Engineer: The target is a STAS domain-containing protein from Pontibacter: MQAFLYVDLTSDTSFQQPVVEEVHKSLPSVSVLDIDARSDKLLQHYALRLLREAARAVVCIKAEEHTQDLGSLMPLLEELFQEGKQRLVLLQGQHPRLQRIFSARSHVAFKVVTEEEVVQEVKRYCGELS

The starting minibinder is: MEKAERLALDIARFMGYQSAEVIRLALKEREEYLKRILTKEEAERLAELLKKFLRNNEIPREKRILYEKLINFLEKEFGVKVEN

Analyst: All structures and binding outcomes here are computed predictions, not measurements.

Engineer: Consider Arg6Asn with Arg13His in the binder's first helix. Does the pair raise, lower or preserve binding?

Analyst: It lowers predicted binding sharply. Binder Arg6 forms a salt bridge with target Asp36, and binder Arg13 with target Asp34 and Asp36. The shorter, largely neutral replacements probably leave this acidic patch without a partner, though the variant has no reliable placement to confirm it.

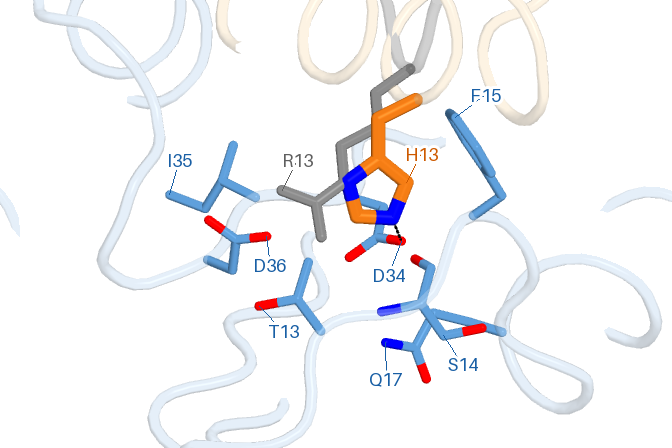
Arg13His near target Ser14, Asp34 and Asp36, with the old side chain gray, the new one orange and target residues blue. These views use one predicted model apiece and draw its polar contacts as dashes; the discussion ignores those that don't recur across predictions.

Engineer: What verdict would you give Arg6Val with Asp10Glu?

Analyst: Very unfavourable; predicted binding drops, and the docking becomes uncertain. Binder Asp10 fits against target Ser39, Asp40 and Leu43, hydrogen bonding to the Asp40 backbone. Glutamate may be too long there, while valine cannot make a polar contact with target Asp36.

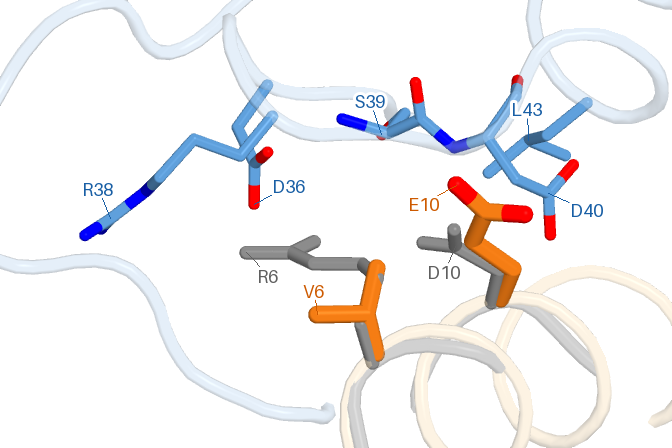
Asp10Glu and Arg6Val laid onto the earlier pose, beside target Asp36, Arg38 and Asp40.

Engineer: Is Arg6Met with Leu9Ile likely to hurt the interaction?

Analyst: Yes, it is predicted to hurt badly. Methionine still lies against target Arg38 but loses the Asp36 salt bridge, and isoleucine keeps target Phe15 but loses Ser14. Binder Glu29 also parts from target Tyr46 and Arg49. Either replacement could be responsible.

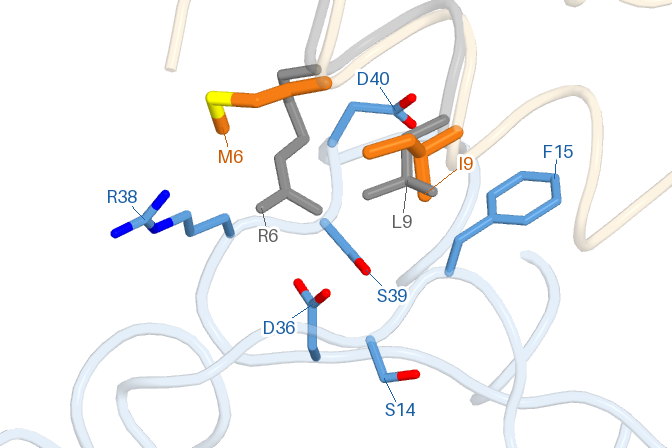
Arg6Met and Leu9Ile with target Ser14, Phe15, Asp36 and Arg38.

Engineer: Relative to the running best, is the Asp10Trp and Tyr17Asn variant tighter or looser?

Analyst: Far looser in the prediction, with no dependable bound arrangement. Binder Tyr17, in the first helix, covers target Val20, His24 and Val32. Small, polar asparagine probably leaves that surface bare, and tryptophan may crowd the target loop around Asp40.

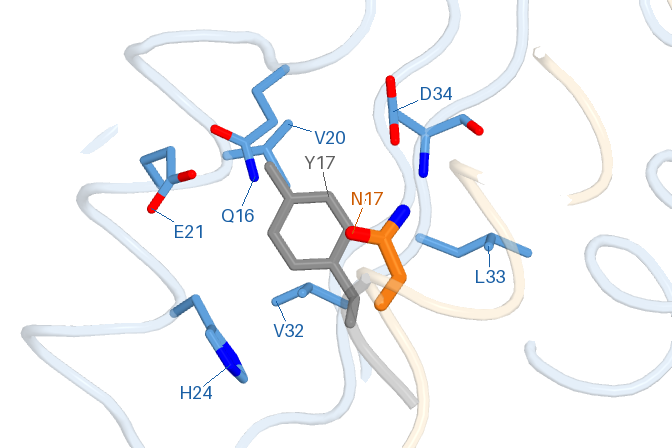
Tyr17Asn superimposed on the earlier pose, facing target Val20, His24 and Val32.

Engineer: Does the Asp10Glu and Tyr17Phe variant hold on more tightly?

Analyst: Seemingly not; its predicted grip loosens greatly, and its contacts are uncertain. Phenylalanine keeps the ring that meets target Val20 and His24, dropping only the hydroxyl. Asp10Glu now appears in two poor variants, which casts suspicion on its extra length without isolating it.

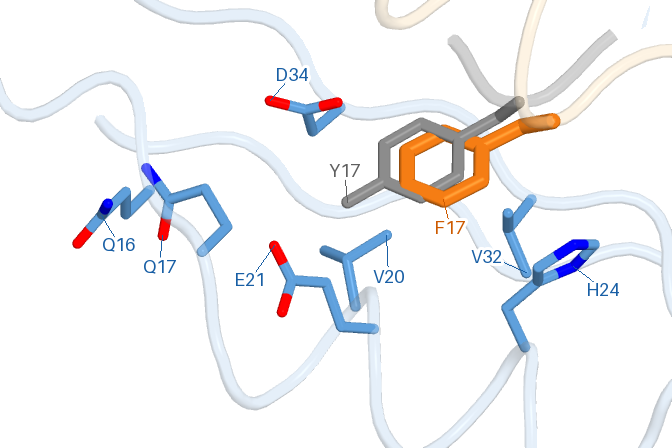
Tyr17Phe among target Val20, Glu21, His24 and Val32.

Engineer: Consider Ala12Ile with Gln18Glu. What happens to binding?

Analyst: It is predicted to fall steeply, leaving no trustworthy pose. Binder Ala12 touches target Phe15, where isoleucine may not fit. Binder Gln18, in the loop after the first helix, hydrogen bonds to the target Val32 backbone. Glutamate adds charge and lacks the amide's donor group, which could break that bond.

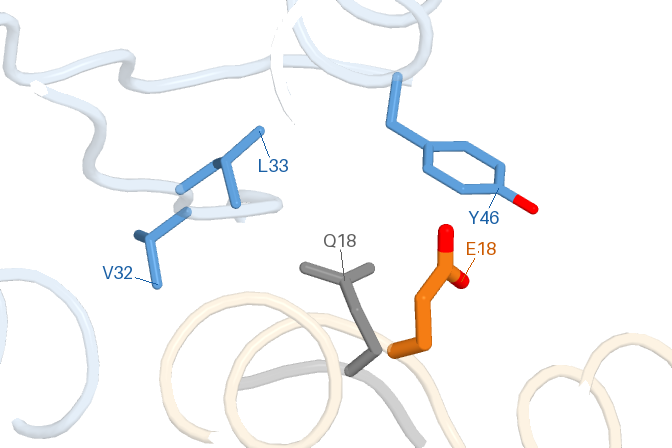
Gln18Glu beside target Val32, Leu33 and Tyr46.

Engineer: What is your verdict on Arg6Glu with Lys52Glu?

Analyst: Strongly unfavourable; computed binding goes down, and the binder cannot be placed reliably. Glutamate at binder position 6 would turn attraction to target Asp36 into repulsion. Binder Lys52, in the third helix, has no steady target contact, but reversing its charge could also matter against an acidic site.

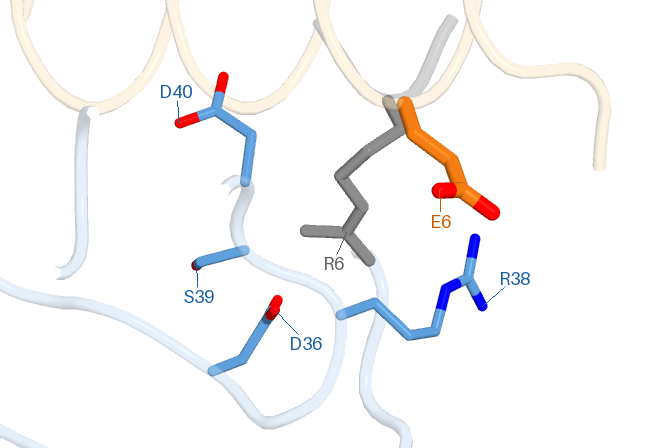
Arg6Glu near target Asp36, Arg38 and Asp40.

Engineer: Is Arg6Gln with Phe14Tyr likely to hurt?

Analyst: No, it is predicted to help, and this variant becomes the running best. Glutamine trades the salt bridge with target Asp36 for a hydrogen bond and rests against target Arg38 and Ser39. Plausibly it keeps a polar link while avoiding repulsion from Arg38. Binder Tyr14 retains target Tyr46 but loses Leu43. Neither replacement can take sole credit.

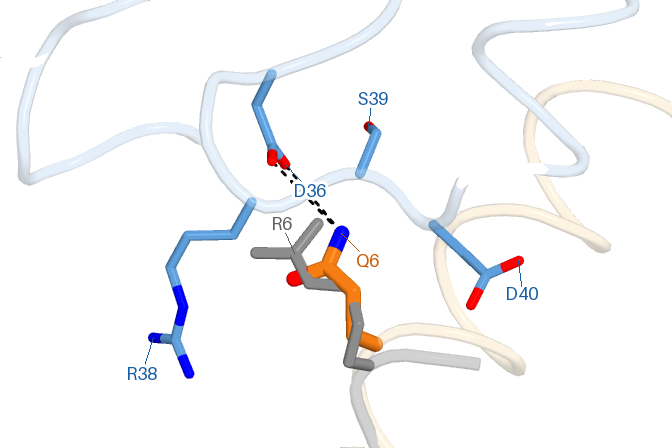
Arg6Gln near target Asp36, Arg38 and Ser39.

Engineer: Against that running best, is the Glu29Gln and Tyr33Phe variant tighter or looser?

Analyst: Much looser, as modelled, with no settled pose. In the binder's second helix, Glu29 forms a salt bridge with target Arg49 and a hydrogen bond with target His45. Binder Tyr33 hydrogen bonds to target Asp40 and leans on target Leu42. Removing the charge, the hydroxyl or both may explain the loss.

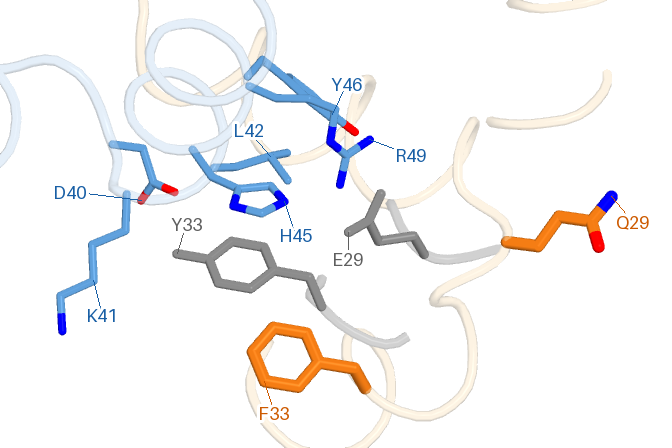
Tyr33Phe and Glu29Gln laid onto the earlier pose, with target Asp40, Leu42, His45 and Arg49.

Engineer: Does the Leu7Lys and Phe53Tyr variant grip more tightly?

Analyst: Apparently not; predicted binding is far weaker and the geometry unclear. Binder Leu7 touches target Asp40, and binder Phe53 reaches target Phe15 from the third helix. Lysine might seem suited to an aspartate, but lost leucine packing or a hydroxyl beside the target's ring may outweigh any attraction.

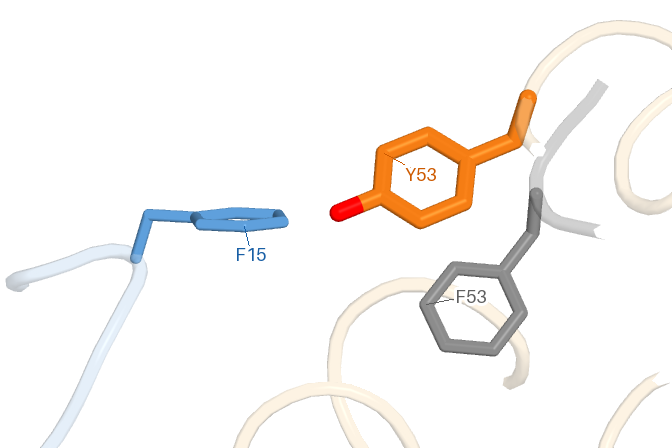
Phe53Tyr beside target Phe15.

Engineer: Consider Glu44Lys with Arg55Lys. Does binding rise, fall or hold?

Analyst: It rises in the prediction, and both replacements join the running best. These third-helix positions make no steady target contact before or after, so contacts don't explain the gain. A more positive binder might suit the acidic site, but that is conjecture.

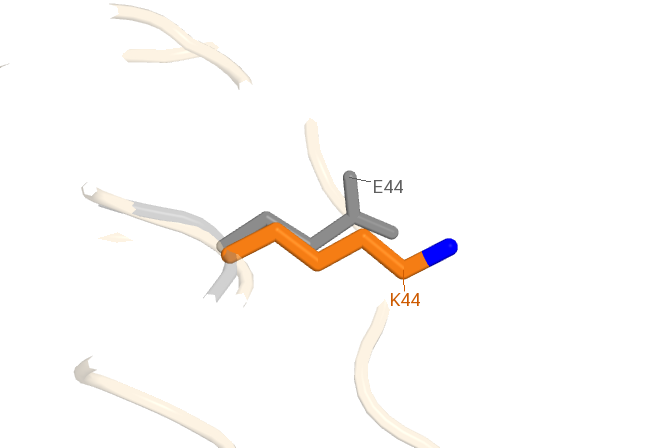
Glu44Lys, with no target residue close enough to be drawn.

Engineer: What verdict would you give Leu9Lys with Phe53His?

Analyst: Unfavourable; predicted binding goes down. Binder Leu9 lies against target Thr13 and Phe15. Lysine keeps the latter, hydrogen bonds to the Thr13 backbone and gains a salt bridge with target Asp36. Meanwhile, binder Arg13 swaps its hydrogen bond to the target Ser14 backbone for one to Ser39. Histidine still touches target Phe15, but two polar neighbours probably suit that ring less well than two hydrophobic ones.

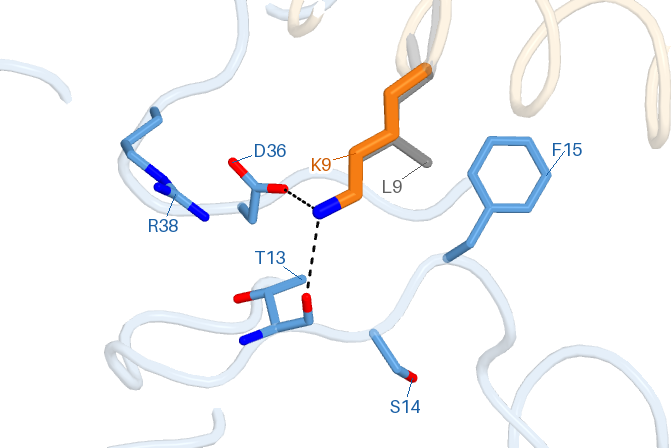
Lys9 from Leu9Lys near target Thr13, Phe15 and Asp36.

Engineer: Would Gln18Phe with Tyr33Phe hurt the interaction?

Analyst: Yes, severely, according to the prediction, which gives no firm placement. Binder Gln18 hydrogen bonds to the target Val32 backbone, and binder Tyr33 to target Asp40. A phenylalanine side chain can make neither bond, though the cost of each replacement is unresolved.

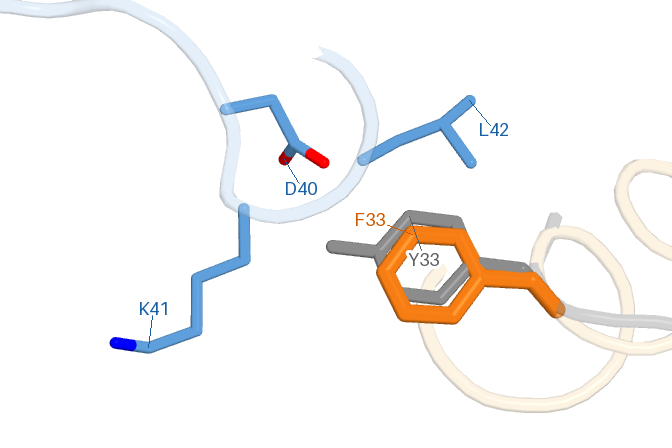
Tyr33Phe superimposed on the earlier pose, by target Asp40, Lys41 and Leu42.

Engineer: Is the Arg13Lys and Tyr33Leu variant tighter or looser than the running best?

Analyst: It is computed to be far looser, with uncertain contacts. Binder Arg13 engages target Asp34, Asp36 and the Ser14 backbone together. Lysine keeps the charge but probably cannot span those partners as arginine's broad tip does. Leucine also removes the ring and hydroxyl facing target Asp40 and Leu42.

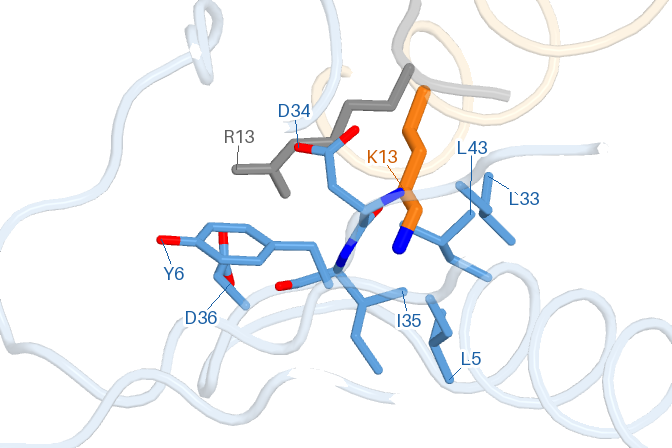
Arg13Lys laid onto the earlier pose, near target Asp34, Ile35 and Asp36.

Engineer: Does the Leu9Tyr and Tyr33Trp variant hold on more tightly?

Analyst: Seemingly not; its modelled hold is much weaker, and no clear pose emerges. Binder Leu9 sits against target Thr13 and Phe15, and binder Tyr33 against target Asp40 and Leu42. Both replacements add bulk, so crowding at either spot is possible.

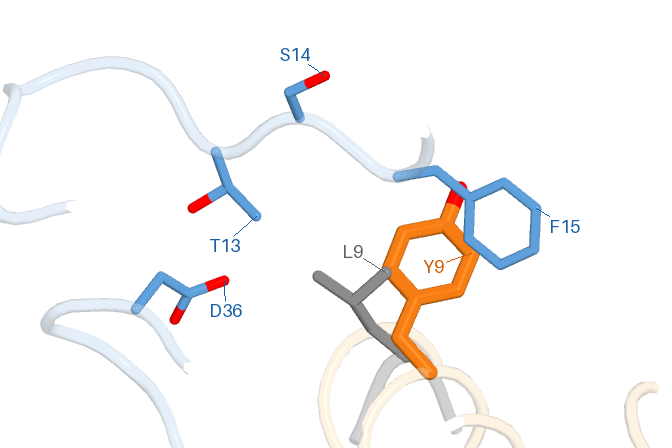
Leu9Tyr beside target Thr13, Ser14 and Phe15.

Engineer: Consider Tyr14Phe with Leu38Ile. Does the pair raise, lower or preserve binding?

Analyst: It raises predicted binding, and both are carried forward. Restored binder Phe14 regains target Leu43 alongside Tyr46, a natural setting for a nonpolar ring. Binder loop position 38 has no steady target contact either way. Hydrogen bonds shift too: binder Arg13 gains target Thr13, binder Glu29 moves from target His45 to Tyr46, and binder Tyr33 loses its bond to target Asp40. This hints that Arg6Gln drove the earlier gain, but Leu38Ile prevents a clean comparison.

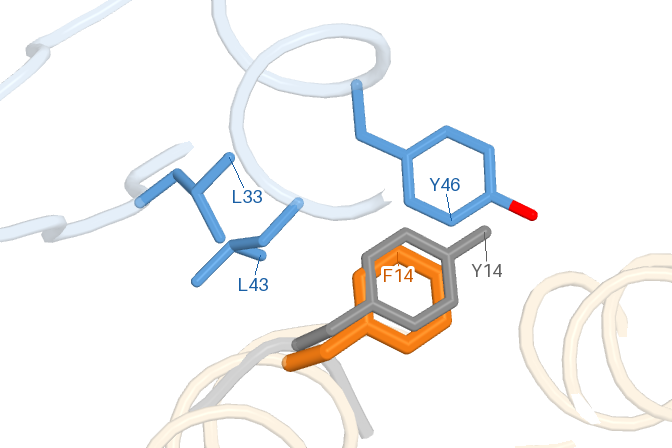
Tyr14Phe with target Leu33, Leu43 and Tyr46.

Engineer: How would you judge Leu7Val with Tyr33Arg?

Analyst: Very unfavourable; expected binding drops, and the placement is unreliable. Binder Tyr33 now lies along target Asp40, Lys41 and Leu42, hydrogen bonding to the Lys41 backbone. Flexible arginine may not reproduce that fit despite its complementary charge, and valine may fall short of target Asp40, which leucine reaches.

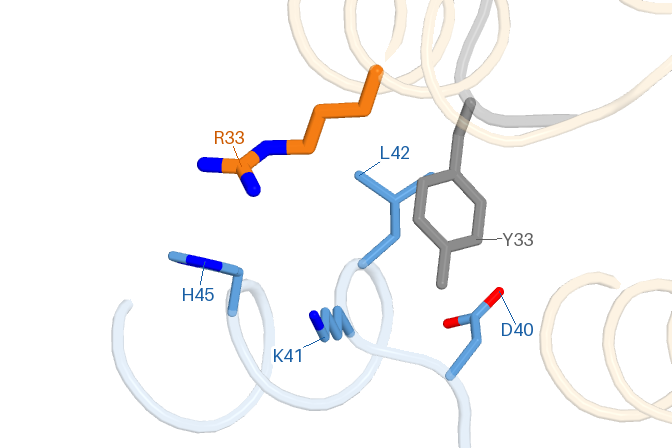
Tyr33Arg near target Asp40, Lys41 and Leu42.

Engineer: Is Arg30Lys with Tyr33Glu likely to hurt?

Analyst: Yes, the predicted loss is large. Lysine preserves binder Arg30's salt bridge with target Asp40 and its contact with target Leu42. Glutamate gives up the tyrosine's contacts and puts negative charge beside that aspartate, making it the likelier cause. Target Tyr46 also gains packing from binder Ala26 and loses it from binder Glu29.

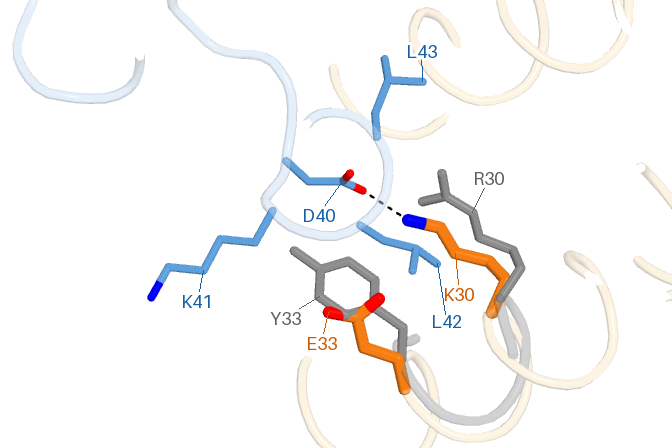
Arg30Lys and Tyr33Glu with target Asp40, Lys41 and Leu42.

Engineer: Which design is best overall?

Analyst: The one carrying Arg6Gln, Leu38Ile, Glu44Lys and Arg55Lys, with binder Phe14 restored. It is predicted to bind far better than the start, with a confidently modelled interface: MEKAEQLALDIARFMGYQSAEVIRLALKEREEYLKRIITKEEAKRLAELLKKFLKNNEIPREKRILYEKLINFLEKEFGVKVEN

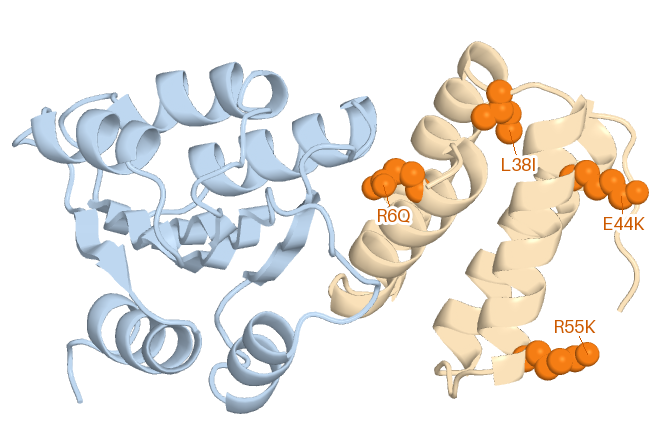
The whole final complex, with the target pale blue, the binder pale orange and side chains that differ from the start as orange spheres.

Engineer: What does this target want from a binder?

Analyst: The predictions favour a first helix with a polar centre: binder Arg13 spanning target Asp34 and Asp36, neutral binder Gln6 beside target Asp36 and Arg38, and short binder Asp10 at the target Asp40 backbone. Around it they favour hydrophobic packing, with binder Leu9, Ala12 and Phe53 on target Phe15, binder Phe14 on target Leu43 and Tyr46, and binder Tyr17 over target Val20, His24 and Val32. Binder Gln18 adds a hydrogen bond to the target backbone.

Near target Asp40 and Leu42, the favoured design keeps binder Leu7, a positive side chain at 30 and tyrosine at 33, while binder Glu29 hydrogen bonds to target Tyr46.

The predictions argue against acids at binder positions 6 and 33, polar groups around target Phe15, and extra bulk at binder positions 9, 10 and 12. Even conservative replacements at 10, 13, 17 and 33 appear only in much poorer variants. Because every variant pairs two replacements, each single-position preference remains an inference.